Student: The target is the DUF3168 domain-containing protein from Mycetocola reblochoni.

Target sequence: MVNVEAALVQYLNGTGVVQAFTDVPADRPAQFVTVERTGGALSSVVRDQVSLAVQVWGGTRYEASELALTVRDTITRSVFNIPGFARVRVEGLYNFPDPDSKQARYQLTVEVIARADY

Starting nanobody sequence: DVQLVESGGGLVQAGGSLRVSCAASGRTFSTNAMGWFRQAPGKEREFVAAIAWKVGITYYADSVKGRFTISRDSAKNTVYLQMNSLKPEDTAVYYCAATNGPMLGLRTSDSYVDYWGQGTQVTVSS

In silico complex, binder last:
């Protein structure tokens, strides 16, 4: 069974495009992403449907939006590069600043269908 | 550990095109991304473009989007920068760069660069 959250983090780091984490690190890089499972269901005996929030942190609002576009392209390619991923769709991309730090951040809402028996 | 050698610089008329190349050698296994910076006389070195080596994802500075294209040939460990619609403001020494860190770090600071080439001069005449 594929842990979709962990697999996406490992994939993002392995591409060398951006640093990715499951939690906001204590020593924040200037730019990074976080990946959090927000939901999903085992929709059949062979099909695991997973919802993820991917938050893209960086610089100014403009910079974070540009990073989010690049990260979206990278995530879309994960279906070709993560064993057990059958479908990856980015369902949303929107401004989502951090309320505590006011740091610029964009959120991607990502839907993954993974093989449950993989 | 990684050596970068640029080639292809020269003099070109405004509106023209030029392609520069950067061949990488040595211990390139850890290289996550390669890219280009440039430095015009009297100015700070600035980011131009980068490509993530494994997946081919590219990123461009706003000043060159739509005019410049970065690409790679994995078999030759070589990165290319095709520069079209050249302007006198593009005149600079162009430096090849490689990083073991994230590609997107390169656009924020040249401190993310682990290896530099010696540079190749590009001059755009009006």
């Amino acid at each position: 069974m594929v842990n979709v959250e962990a697999a996406l983090v490992q994939y993002l780091n392995g591409t060398g495009v951006v640093q990715a984490f499951t939690d906001v690190p204590a020593d924040r890089p200037a730019q990074f992403v976080t990946v959090e499972r927000t939901g999903g269901a085992l929709s059949s005996v062979v099909r695991d449907q997973v919802s993820l929030a991917v938050q893209v942190w960086g610089g100014t609002r403009y910079e974070a939006s540009e990073l989010a576009l690049t990260v979206r392209d990278t995530i879309t390619r994960s279906v070709f590069n993560i064993p057990g991923f059958a479908r990856v769709r980015v369902e949303g991309l929107y401004n989502f600043p951090d309320p505590d730090s006011k740091q610029a951040r964009y959120q991607l809402t990502v839907e993954v269908i993974a093989r449950a028996d993989y | 550990d990684v050596q970068l050698v640029e080639s292809g610089g020269g003099l070109v008329q405004a509106g023209g095109s030029l392609r520069v190349s950067c061949a990488a050698s040595g211990r390139t296994f850890s290289t996550n991304a390669m890219g280009w910076f440039r430095q015009a006389p009297g100015k700070e070195r600035e980011f131009v473009a980068a490509i993530a080596w494994k997946v081919g994802i590219t990123y461009y500075a706003d000043s060159v989007k739509g005019r410049f294209t970065i690409s790679r040939d994995s078999a030759k460990n070589t990165v290319y920068l095709q520069m079209n619609s050249l302007k006198p403001e593009d005149t600079a020494v162009y430096y090849c760069a490689a990083t073991n860190g994230p590609m997107l770090g390169l656009r924020t600071s040249d401190s993310y660069v682990d290896y530099w080439g010696q540079g190749t001069q590009v001059t755009v005449s009006s």

The structures and binding effects discussed here are all computed, not measured in a laboratory.

How does p.Val55Leu/p.Thr108Asn, in the binder's CDR2 and CDR3 loops, fare?

Tutor: It ranks far lower, so the starting sequence remains the working design. Leu55 keeps valine's contact with target Thr15 and its backbone hydrogen bond to Arg77, and also reaches Tyr11. Asn108 adds a hydrogen bond to target Gln31, while binder Pro102 loses contact with target Gln19. These changes hardly explain so large a drop, and neither edit can be singled out.

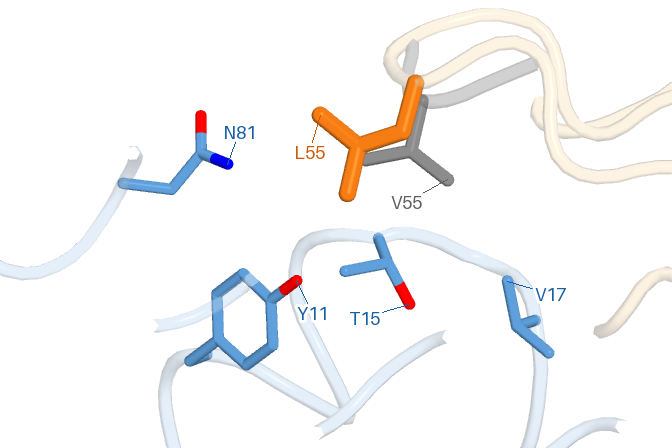
The p.Val55Leu edit near target Tyr11, Thr15 and Val17, with the old side chain gray, the new one orange and target residues blue. Each close-up shows one of several predicted models, with close polar atoms joined by dashes; the text goes by what most predictions agree on, which may be fewer bonds.

Student: What about p.Pro102Ile, in CDR3?

Tutor: It is predicted to impair binding and is dropped. Like proline, isoleucine lies against target Val18 and Gln19, and it adds Gly16; binder Arg107 also gains a hydrogen bond to target Gln31. However, binder Met103 and Leu104 lose their backbone hydrogen bonds with target Val17, and Leu104 leaves Val18. Proline's rigid ring probably shapes the loop for this backbone pairing.

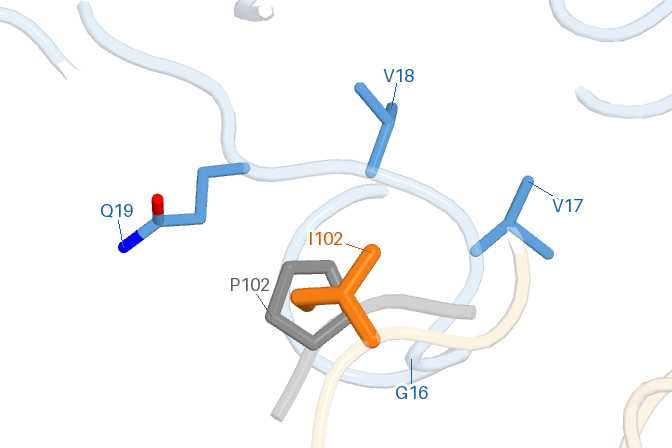
The p.Pro102Ile edit beside target Gly16, Val17, Val18 and Gln19.

Student: And p.Gly56Tyr, in CDR2?

Tutor: It ranks about level and is not kept. Glycine has no stable contact, whereas Tyr56 hydrogen-bonds through its backbone to target Arg77. Binder Val55 loses its own bond to that arginine, so this looks like a trade. Binder Pro102 also slips off target Gln19.

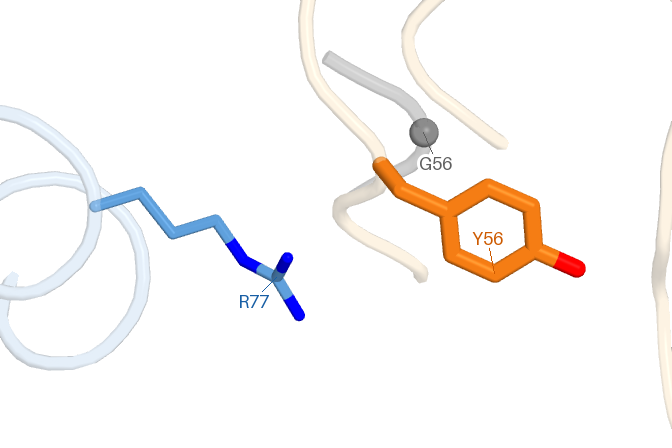
The p.Gly56Tyr edit with target Arg77.

Student: What does p.Tyr112Asn do in CDR3?

Tutor: It is computed to be roughly neutral, and Tyr112 stays. The tyrosine only grazes target Ala30 and asparagine makes no lasting contact, so little changes at the interface.

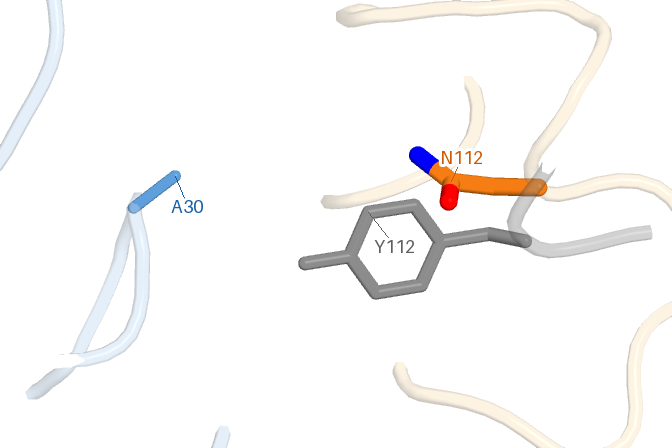
The p.Tyr112Asn edit with target Ala30.

Student: How about p.Pro102Glu/p.Leu104Arg, in the same loop?

Tutor: This mutant is computed to be strongly unfavorable and is discarded. In the working design, Pro102 rests on target Val18 and Gln19, and Leu104 nestles among target Val17, Val18, Leu67 and Thr70. The mutant cannot be placed reliably, so its contacts are unknown. Charged side chains plausibly suit this largely nonpolar patch poorly, though the edits are not separated.

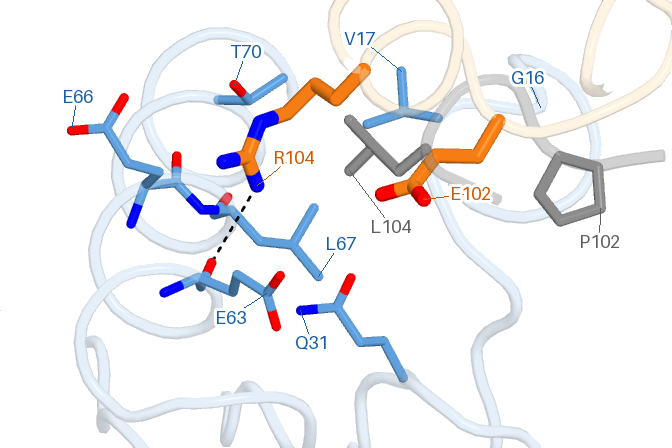
The p.Pro102Glu/p.Leu104Arg edits with target residues including Val17, Glu66, Leu67 and Thr70.

Student: What happens with p.Gly101Arg/p.Gly105Leu, also in CDR3?

Tutor: The pair is predicted to improve binding and enters the working design. Arg101 only brushes target Gly16, as glycine does, but Leu105 settles against target Gln31, which Gly105 scarcely reaches. The added packing may help, and replacing flexible glycines may steady the loop. Neither edit can take the credit alone.

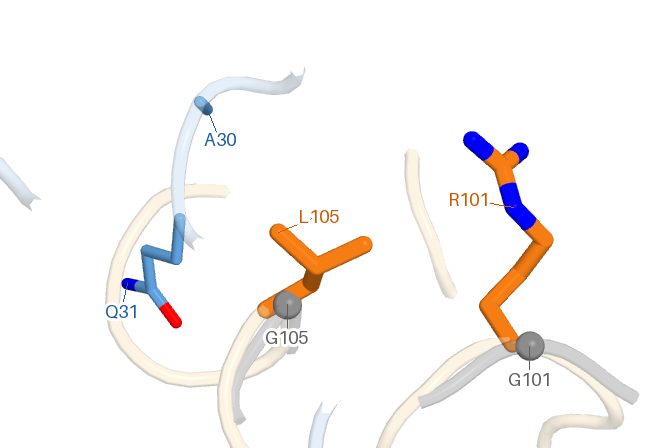
The p.Gly101Arg/p.Gly105Leu edits with target Ala30 and Gln31.

Student: What does p.Thr108Asn do by itself?

Tutor: The rank is essentially unchanged, so Thr108 stays. Asparagine's amide turns a faint contact with target Gln31 into a hydrogen bond, and binder Arg107 gains packing against target Glu63 and a hydrogen bond to its backbone. Extra polar contacts need not pay, perhaps because they replace bonds to water. This also casts suspicion on Leu55 in the first mutant, although the background differs.

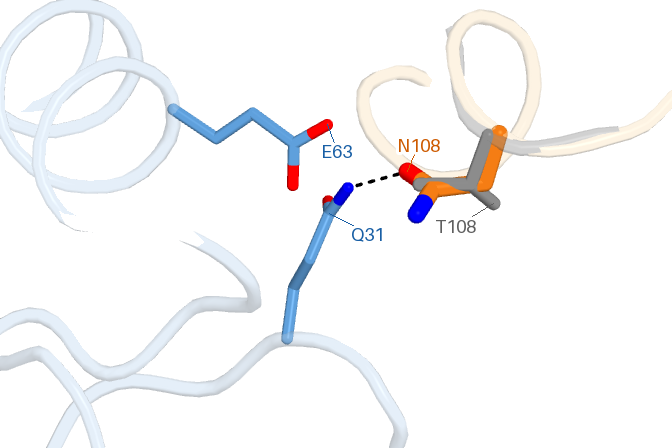
The p.Thr108Asn edit with target Gln31 and Glu63.

Student: And p.Gly56Asp, back in CDR2?

Tutor: It ranks higher and is carried forward. Both glycine and aspartate make only marginal contact with target Arg77, so the contacts do not explain the gain. Attraction between the negative aspartate and the positive arginine is a reasonable inference, and would fit the lack of benefit from uncharged tyrosine.

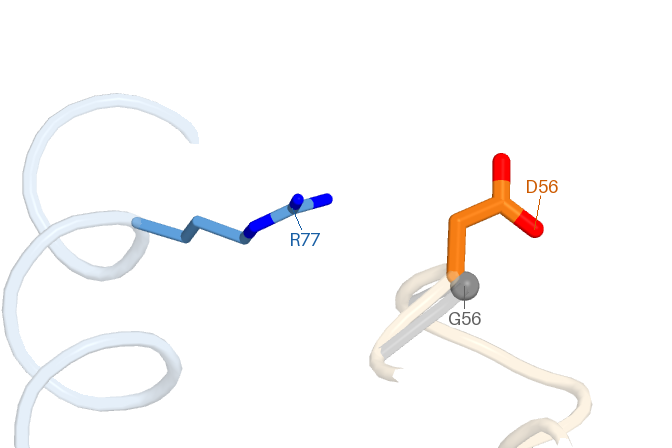
The p.Gly56Asp edit with target Arg77.

Student: How does p.Pro102Glu/p.Leu105Glu, in CDR3, come out?

Tutor: It is predicted to impair binding severely and is set aside. It replaces the proline lying on target Val18 and Gln19 and the leucine lying on target Gln31, and no dependable bound arrangement emerges. Burying carboxylates is costly and losing proline may loosen the loop, but either edit could be responsible.

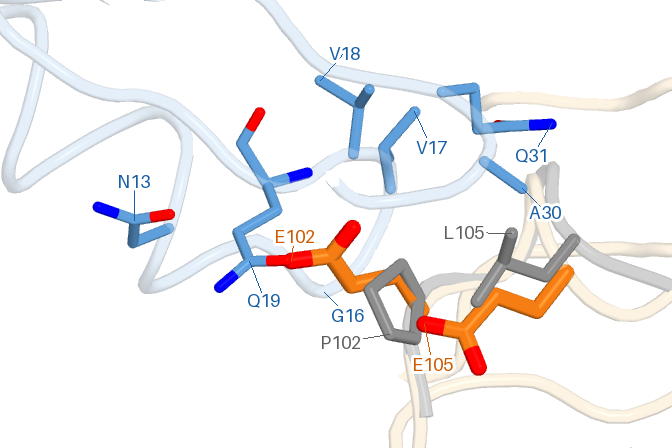
The p.Pro102Glu/p.Leu105Glu mutant laid onto the working design's pose, near target Val18, Gln19 and Gln31.

Student: What about p.Ile57Gly/p.Arg107Ile, spanning CDR2 and CDR3?

Tutor: It ranks far lower, and the working design stands. Binder Ile57 fits against target Val17, Asp73, Thr74 and Arg77, whereas Arg107 now only skims target Glu63. The mutant's placement is uncertain. Removing isoleucine's well-packed hydrocarbon side chain is a plausible cause, though that edit is not isolated.

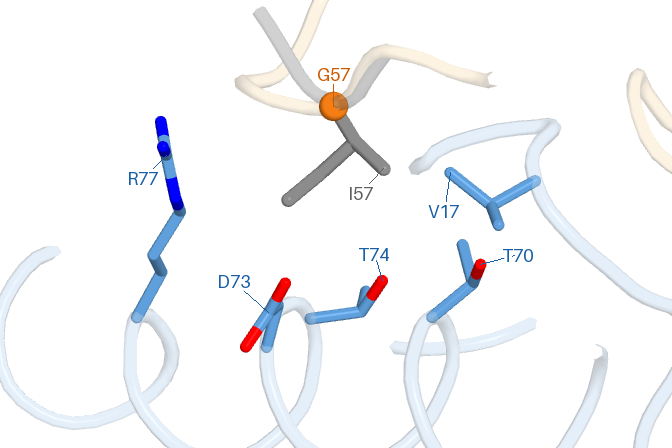
The p.Ile57Gly edit laid onto the working design's pose, with target Val17, Asp73, Thr74 and Arg77.

Student: What does p.Thr108Asn do now that Asp56 is present?

Tutor: Again it is computed to be about neutral and is not adopted. A hydrogen bond to target Gln31 replaces threonine's glancing contact, with no evident benefit.

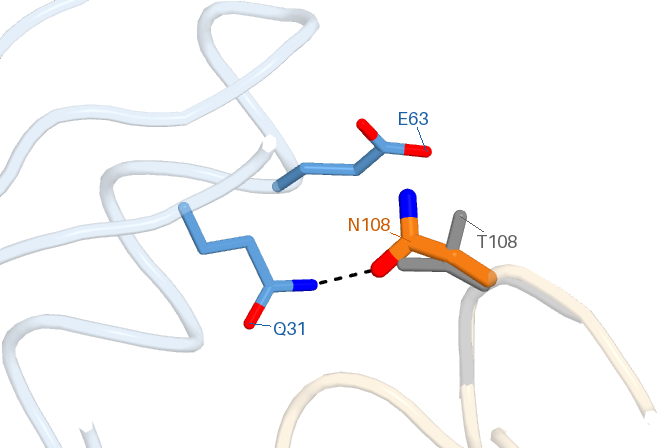
The p.Thr108Asn edit near target Gln31 and Glu63.

Student: And p.Arg107Ser/p.Thr108Asn?

Tutor: That combination is computed to be favorable and becomes the working design. Ser107 lightly touches target Gln31, where arginine skims Glu63, and Asn108 just brushes target Ala30 and Gln31. Elsewhere, binder Tyr59 in CDR2 gains packing against target Leu67 and Thr70. Since p.Thr108Asn alone is neutral on the same background, the serine edit appears to matter, by itself or together with asparagine. Removing the bulky arginine may let Tyr59 settle against the target helix.

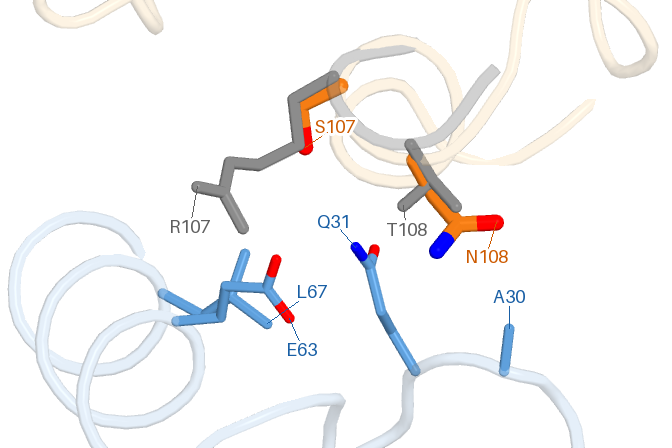
The p.Arg107Ser/p.Thr108Asn edits with target Ala30, Gln31, Glu63 and Leu67.

Student: What comes of p.Tyr112Arg, in CDR3?

Tutor: The mutant ranks far lower and is dropped. Arginine loses tyrosine's slight touch on target Ala30, while binder Asn108 gains a hydrogen bond to target Gln31. That does not account for the drop. Because asparagine is tolerated here in the starting design, arginine's charge or length seems a likelier problem than the missing ring.

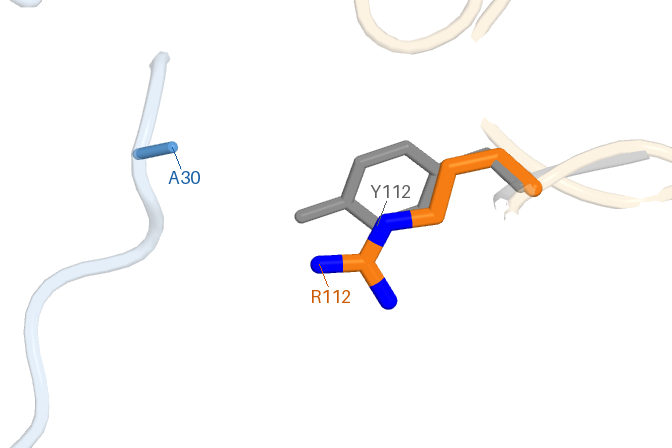
The p.Tyr112Arg edit with target Ala30.

Student: How about p.Leu104Ser/p.Tyr112Phe?

Tutor: It is computed to be highly unfavorable, so neither edit stays. Ser104 retains the backbone pairing with target Val17 and contact with Val18 and Leu67, but loses leucine's packing against Val17 and Thr70. The backbone hydrogen bonds from binder positions 104 and 105 to target Gln31 disappear, and binder Tyr59 leaves target Leu67 and Thr70. Phe112 loses the faint contact with target Ala30. A small polar serine probably underfills leucine's site, though Phe112 may contribute.

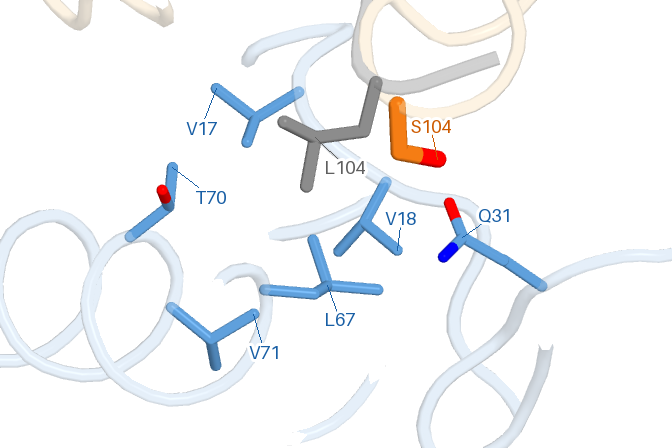
The p.Leu104Ser edit among target Val17, Val18, Gln31, Leu67 and Thr70.

Student: What about p.Asp56Asn/p.Met103Trp, in CDR2 and CDR3?

Tutor: These edits are predicted to impair binding greatly and are not kept. In the working design, the Asp56 backbone now hydrogen-bonds to target Arg77, while Met103 pairs backbones with target Gly16 and Val17 and leans on Val17. The mutant yields no trustworthy complex. Tryptophan's bulk may disturb that pairing, and asparagine removes a possibly useful charge; their shares are unknown.

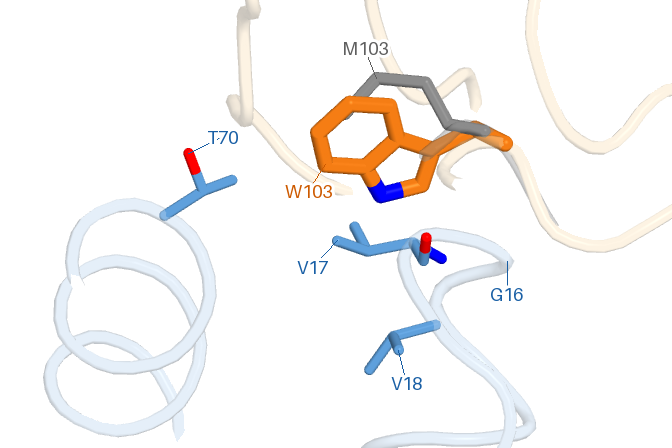
The p.Met103Trp edit laid onto the working design's pose, with target Gly16, Val17, Val18 and Thr70.

Student: And p.Leu104Pro?

Tutor: It ranks far lower, so Leu104 stays. Leucine fills the space among target Val17, Val18, Leu67 and Thr70, and its backbone bonds to Val17 and Gln31. With proline, the binder's position is unresolved. Proline is shorter, restricts the backbone and lacks an amide hydrogen, so it could spoil both packing and hydrogen bonding.

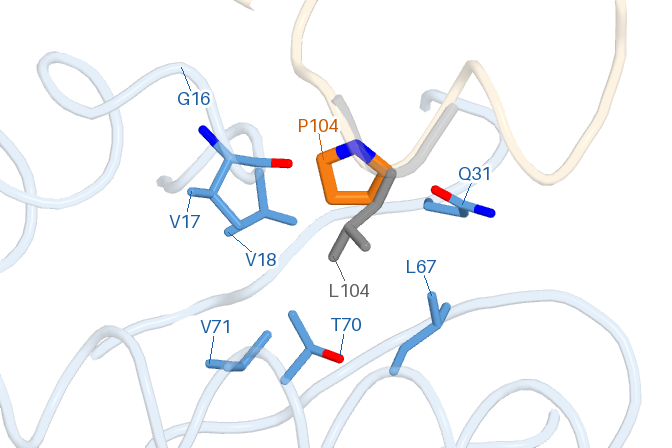
The p.Leu104Pro edit laid onto the working design's pose, with target Val17, Val18, Leu67 and Thr70.

Student: How does p.Leu104Ile/p.Ser107Pro fare?

Tutor: It is computed to be very unfavorable and is rejected. No reliable placement shows what becomes of Leu104's nonpolar contacts or Ser107's light touch on target Gln31. Isoleucine is hydrophobic too, but branches closer to the backbone and may fit poorly. Alternatively, Pro107 may distort CDR3.

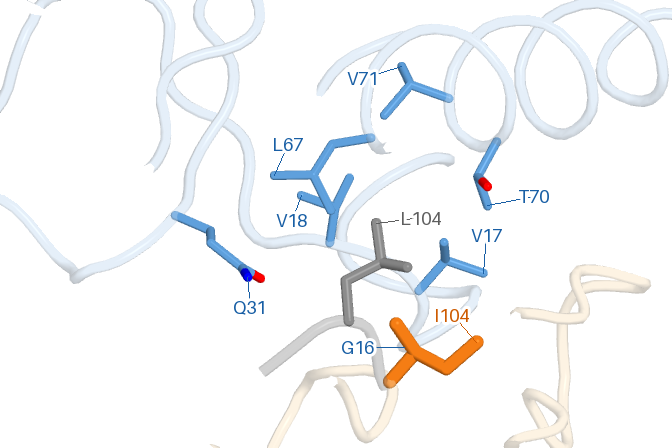
The p.Leu104Ile edit laid onto the working design's pose, with target Val17, Val18, Leu67 and Thr70.

Student: Which design is best overall?

Tutor: The one carrying p.Gly56Asp/p.Gly101Arg/p.Gly105Leu/p.Arg107Ser/p.Thr108Asn. It ranks far higher than the start, and its interface is predicted with confidence.

Final sequence: DVQLVESGGGLVQAGGSLRVSCAASGRTFSTNAMGWFRQAPGKEREFVAAIAWKVDITYYADSVKGRFTISRDSAKNTVYLQMNSLKPEDTAVYYCAATNRPMLLLSNSDSYVDYWGQGTQVTVSS

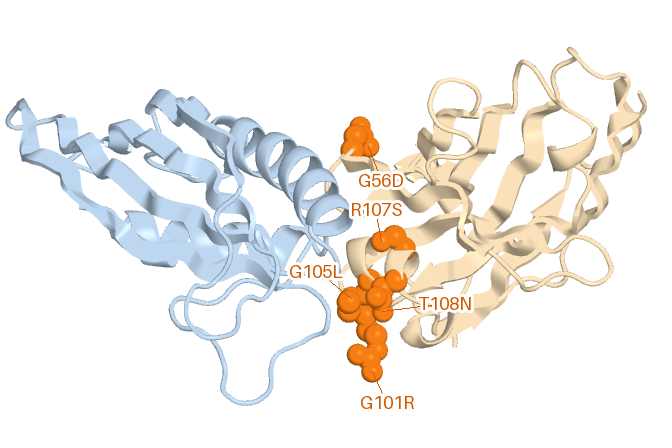
The whole final complex, with the target pale blue, the binder pale orange and side chains that differ from the start as orange spheres.

Student: So what does this target want from a binder?

Tutor: The predictions favor a CDR3 that pairs its backbone with the target loop at Gly16 and Val17. That suggests a rigid proline at binder position 102, a flexible methionine at 103 and, most clearly, a leucine at 104 reaching between that loop and the helix bearing target Leu67 and Thr70.

In CDR2, they favor keeping compact, nonpolar Val55 on target Thr15, hydrophobic Ile57 between target Val17 and the helix, and aromatic Tyr59 along that helix, with an acidic residue at 56 near target Arg77. In the framework, binder Asp62 hydrogen-bonds to target Tyr62 and binder Lys65 forms a salt bridge with target Glu66, though no mutant tests them. Binder Arg101 with Leu105, and Ser107 with Asn108, are favored as pairs.

The predictions argue against replacing binder Pro102 or Leu104 and against arginine at 112. On the weaker evidence of combined edits, they also disfavor charges at 102, 104 and 105, more bulk at 55 or 103, and glycine at 57. An added hydrogen bond to target Gln31 from position 108 brings no predicted gain by itself, so preserving the backbone pairing and the nonpolar packing around it comes first.